# Editing a nanobody against a DUF5615 domain-containing protein

The starting design was a 121-residue nanobody set against the helices and loops of a DUF5615 domain-containing protein from Dyadobacter. All structures here were modelled, and every verdict on binding is a prediction drawn from those models, not a measurement.

Target sequence, possibly one domain of the protein: MKSYRFLIDVNLPKNFGFFNSNDFEFVIDINGKWPDKDIWEYARQNQLVIVTKDSDFYHRSLLNQDDVKVIYLKLGNLLLRDLHIYFIKNWDAIISHLDDSKMIIAYQTSIETIVL

Starting nanobody: DVQLVESGGGLVQPGGSLRLSCAASGFTFSILYEGWFRQAPGKEREFIGAIDVGSGIPYYEVSEKGRFTISRDNSKNTLYLQMNSLRPEDTAVYYCAAITRNSPGGRWAYWGQGTLVTVSS

Numbering runs sequentially along each chain, not by an antibody scheme. In CDR1, Tyr33 lay against target Gly17, Phe18, His84 and Ile88. Tyr59 of CDR2 rested along the target helix carrying Arg81 to Ile88, and framework Glu61 formed a salt bridge with target Lys89. CDR3 followed the target's Asn20 to Asp23 stretch and reached across to its Trp91, Asp92 and Ile95.

1. The first mutant had aspartate in place of Gly106 in CDR3, and was predicted to be harmful. Glycine had only grazed the target, whereas aspartate pressed against target Asp92, where like charges probably repelled. Binder Arg107 found new contacts, but Arg101 lost its backbone hydrogen bonds to target Ser21 and Asn22.

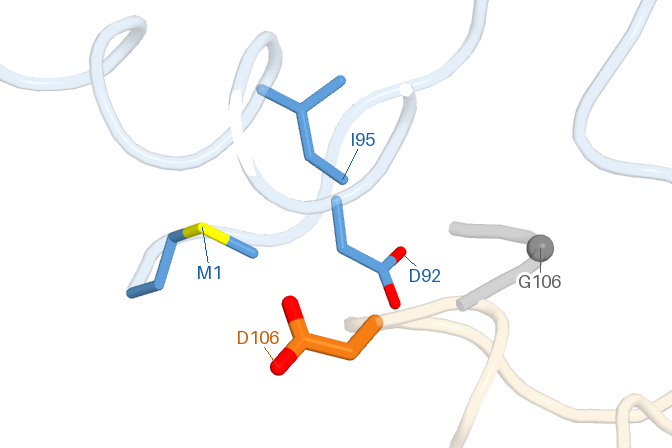
Aspartate (orange) in place of Gly106 (gray), with target Met1, Asp92 and Ile95 (blue) and the old binder laid onto the new pose. These views use one predicted model apiece and draw its polar contacts as dashes; only those that persist from model to model count as bonds in the text.

2. Phenylalanine in place of Gly106 was predicted to be severely damaging. No reliable bound arrangement emerged. With both replacements faring worse, this spot near target Phe18 and Trp91 may need glycine's small size or flexibility.

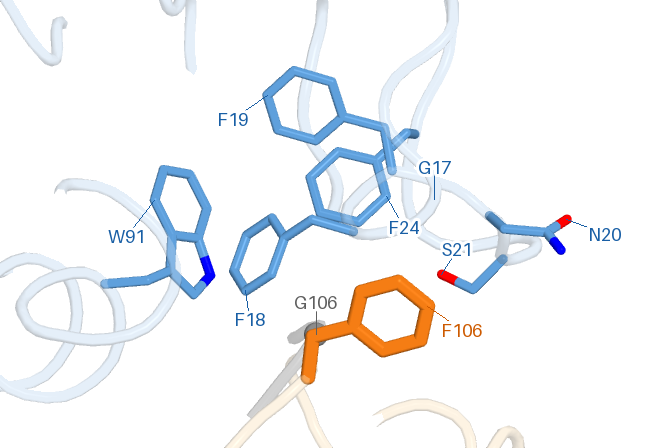
Phenylalanine in place of Gly106, with target residues including Phe18, Phe24 and Trp91.

3. Glutamine in place of Trp108 in CDR3 was predicted to be very harmful. Tryptophan had leaned on target Ile88 and hydrogen-bonded to its backbone, while its own backbone bonded to target Asp92. The mutant could not be placed with confidence, perhaps for want of that broad nonpolar ring.

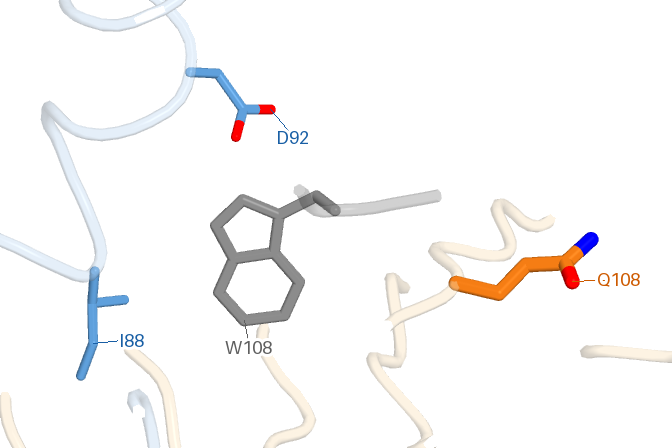
Glutamine in place of Trp108, laid onto the earlier design's pose, with target Ile88 and Asp92.

4. Next came lysine in place of Trp108, predicted to be highly damaging. Again the placement was uncertain. A flexible, charged chain was presumably a poor substitute for an aromatic face against target Ile88.

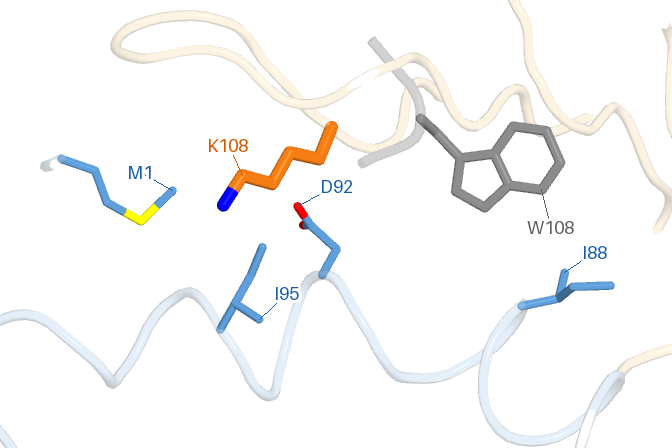
Lysine in place of Trp108, with target Met1, Ile88, Asp92 and Ile95.

5. Threonine in place of Ser103 in CDR3 was predicted to be strongly harmful. Serine's backbone had hydrogen-bonded to target Ser21, and the mutant gave no trustworthy complex to compare. Threonine's branch may have disturbed the loop's shape.

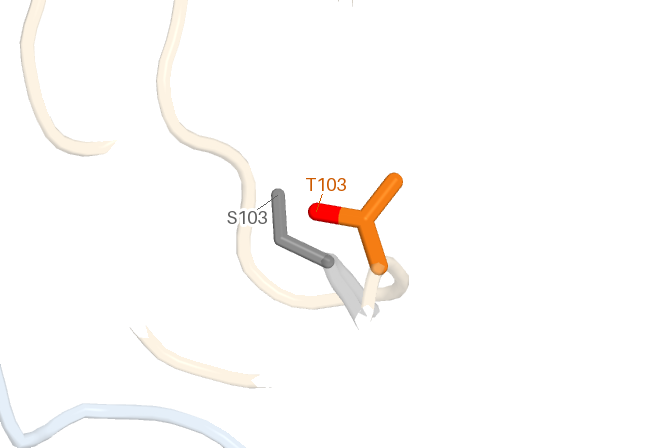
Threonine in place of Ser103, with no target residue near enough to draw.

6. Threonine in place of Pro58 in CDR2 was predicted to be helpful. Proline's backbone had hydrogen-bonded to target Arg81, while threonine made no consistent contact in this model, so the contacts did not explain the gain. This mutant became the best design so far, and Thr58 was carried forward.

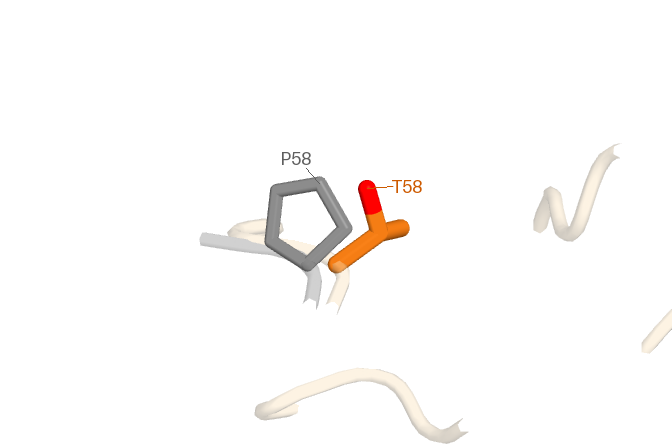
Threonine in place of Pro58, with no target residue near enough to draw.

7. Tyrosine in place of Arg101 in CDR3 was predicted to be very damaging relative to the best design so far. The ring settled against target Asn20 and Asn22, and the residue still hydrogen-bonded to Asn22. However, arginine's bonds to the target's Asn20 backbone and Ser21 disappeared, and the new contacts apparently could not compensate.

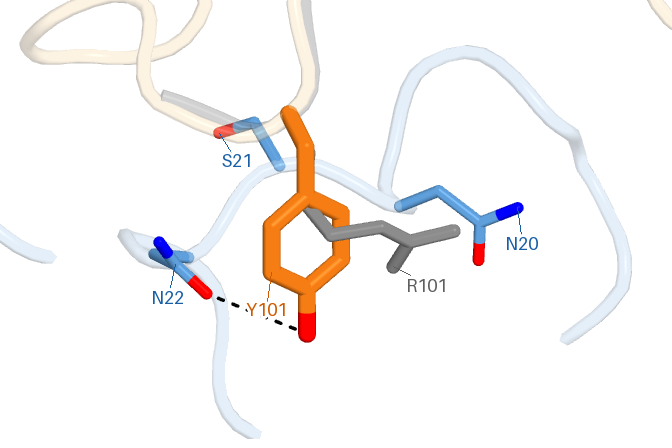
Tyrosine in place of Arg101, with target Asn20, Ser21 and Asn22.

8. With tyrosine in place of Ser103, the prediction was for a severely harmful effect. Tyrosine merely brushed target Ser3, and the backbone bond to target Ser21 vanished. Other binder residues lost contacts with target Gly17, Phe18 and Asn22. Together with the threonine result, this suggested that the loop needed a small, unbranched residue here.

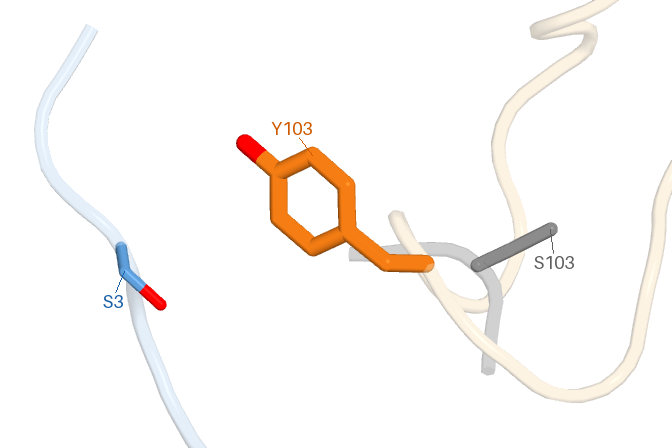
Tyrosine in place of Ser103, with target Ser3.

9. Isoleucine in place of Tyr59 in CDR2 was predicted to be harmful. Tyrosine had spanned target Arg81, His84, Ile85 and Ile88, but isoleucine reached only His84 and Ile85. The shorter side chain probably covered too little of the helix.

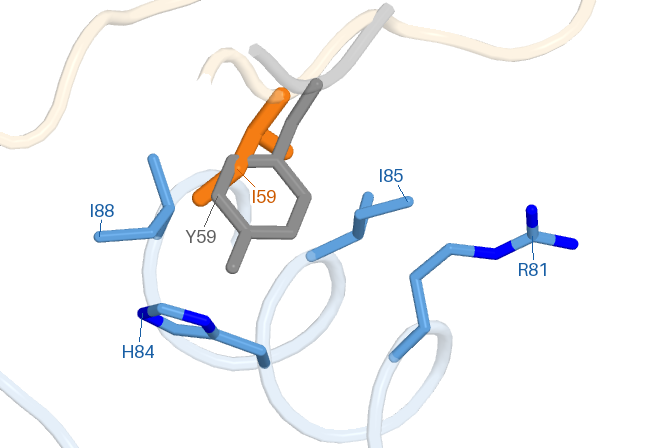
Isoleucine in place of Tyr59, with target Arg81, His84, Ile85 and Ile88.

10. Glutamate in place of Gly105 in CDR3 was predicted to be tolerated, with little change either way. The backbone bonds to target Asp23 and Trp91 survived. Glutamate also lay against target Ser3, Tyr4, Phe6 and Ile95 and bonded to Tyr4's backbone, while binder Arg107 lost touch with target Met1. The added contacts brought no clear benefit, and the edit was not kept.

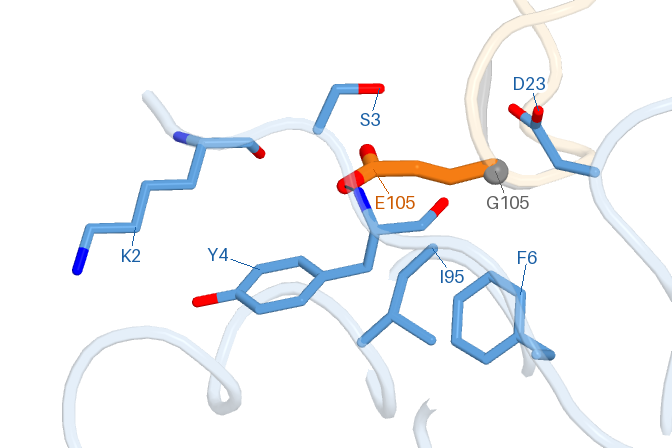
Glutamate in place of Gly105, with target residues including Ser3, Tyr4, Phe6 and Ile95.

11. Lysine in place of Arg107 in CDR3 was predicted to be damaging. Arginine had stretched across target Met1, Asp92 and Ile95, whereas lysine met only Asp92. Hydrogen bonds shifted elsewhere, with gains at target Asp23 and His84 and losses at Asn22. Since the charge was unchanged, arginine's reach and flat tip probably mattered.

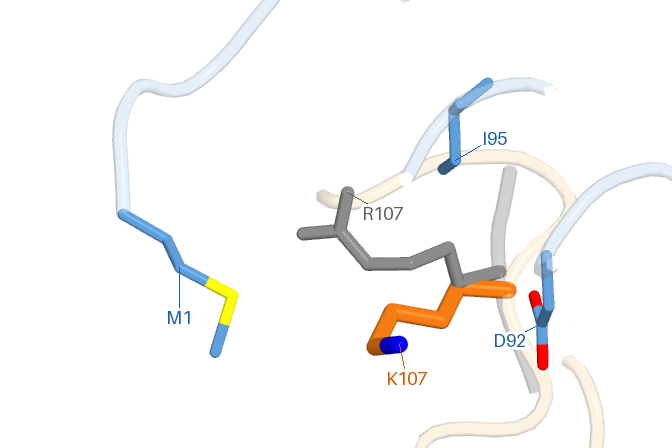
Lysine in place of Arg107, with target Met1, Asp92 and Ile95.

12. The next edit, phenylalanine in place of Gly105, was predicted to be highly harmful. Glycine had bonded to target Asp23 and Trp91, but the mutant found no dependable fit. Because glutamate had been accommodated, the likely trouble was the rigid, bulky ring.

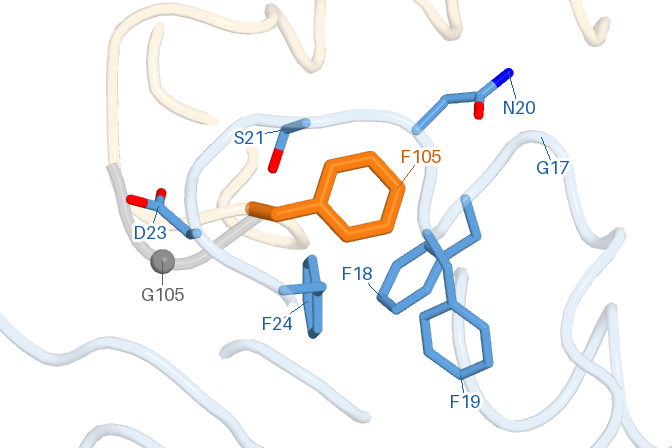
Phenylalanine in place of Gly105, with target residues including Phe18, Ser21, Asp23 and Phe24.

13. Tyrosine in place of Trp108 was predicted to be harmful. It still rested on target Ile88, but lost the hydrogen bond to that residue's backbone and the contacts with target Asp92. Unlike glutamine or lysine, a smaller aromatic ring seemed to do part of tryptophan's job.

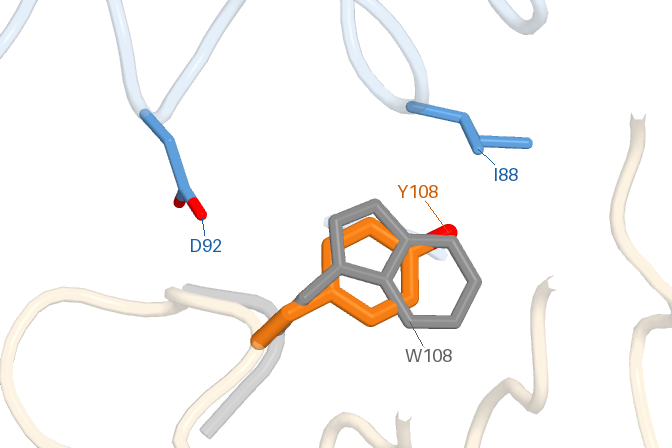
Tyrosine in place of Trp108, with target Ile88 and Asp92.

14. Leucine in place of Tyr33 in CDR1 was predicted to be advantageous. Leucine stayed against target Gly17, Phe18 and Ile88, giving up tyrosine's hydrogen bonds to His84 and the Phe18 backbone. Meanwhile, binder Asp52 bonded to the backbone of target Gly17, and binder Tyr59 reached target Phe16 and bonded to His84. The smaller side chain may have let its neighbours settle closer. This mutant became the best design so far.

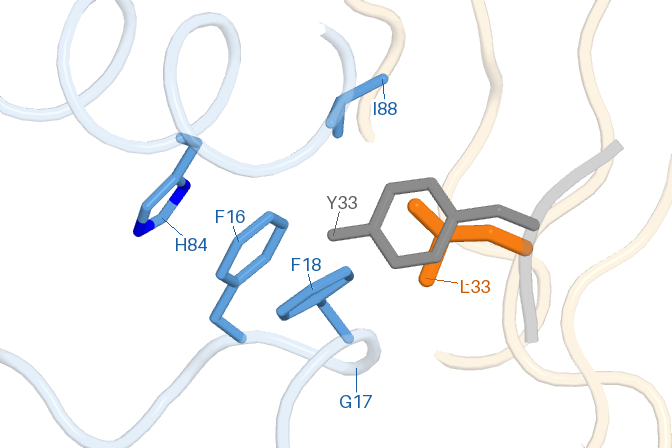
Leucine in place of Tyr33, with target Phe16, Gly17, Phe18, His84 and Ile88.

15. Leucine in place of Ile99 in CDR3 was predicted to be severely damaging. Both side chains touched target Phe18, although binder Trp108 lost its backbone bond to target Asp92. Moving the branch point may have shifted the loop, but the contacts hardly explained so large an effect.

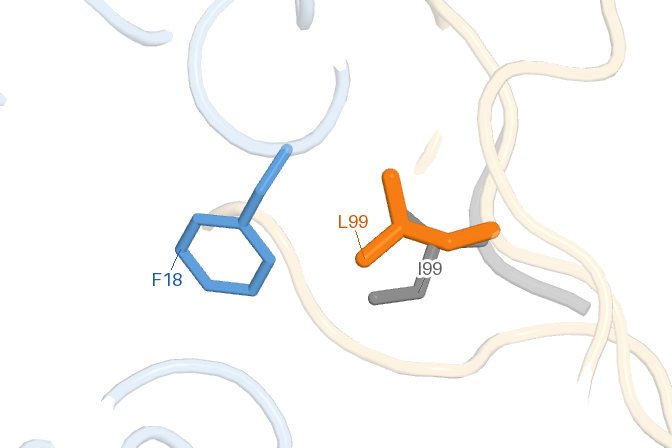
Leucine in place of Ile99, with target Phe18.

16. Asparagine in place of Gly105 was predicted to be harmless, about level with the best design so far. It retained glycine's backbone bonds, nestled against target Tyr4, Phe6 and Ile95, and bonded to the target backbone at Lys2 and Tyr4. Binder Ser103 lost its bond to target Ser21, possibly offsetting those gains. Glycine stayed.

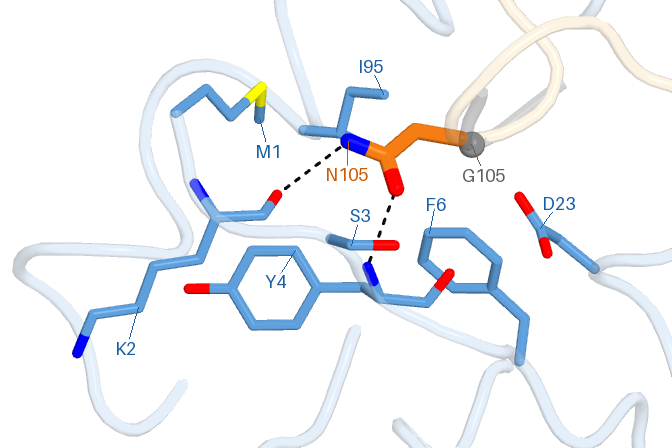
Asparagine in place of Gly105, with target residues including Lys2, Tyr4, Phe6 and Ile95.

The best design overall carried leucine in place of Tyr33 and threonine in place of Pro58, and was predicted to bind far better than the start. In its confidently modelled interface, Thr58 did make the backbone bond to target Arg81 that proline had made.

Final nanobody: DVQLVESGGGLVQPGGSLRLSCAASGFTFSILLEGWFRQAPGKEREFIGAIDVGSGITYYEVSEKGRFTISRDNSKNTLYLQMNSLRPEDTAVYYCAAITRNSPGGRWAYWGQGTLVTVSS

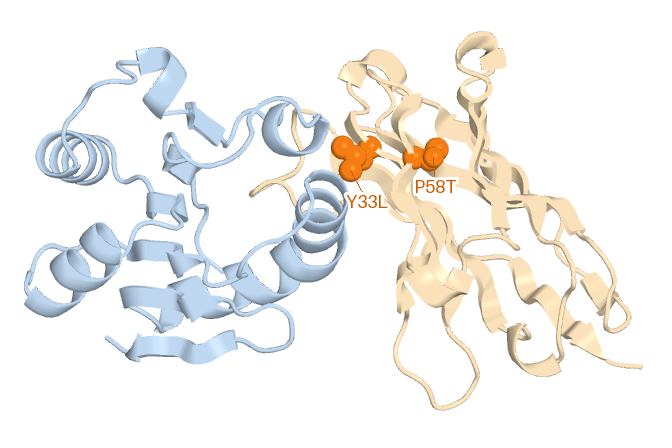
The final complex, with the target pale blue, the binder pale orange, and the Leu33 and Thr58 side chains as orange spheres.

So what did this target want from a binder? The predictions favored nonpolar cover over target Phe18 and Ile88, supplied by a compact leucine at binder position 33, isoleucine at 99, a far-reaching tyrosine at 59 and tryptophan at 108. They preferred threonine to proline at 58. Framework Phe47 and Glu61 met target Lys89 in both the starting and final models, though neither was edited.

Along CDR3, the predictions favored arginine at 101 for hydrogen bonding, arginine at 107 for reach, and small residues between them: serine at 103 and glycine at 106. Position 105 accepted glutamate or asparagine without gain. The things to avoid were aromatic rings at 101, 103, 105 and 106, a negative charge beside target Asp92, and smaller replacements for Tyr59 or Trp108. Even conservative swaps at 99, 103 and 107 were predicted to weaken binding.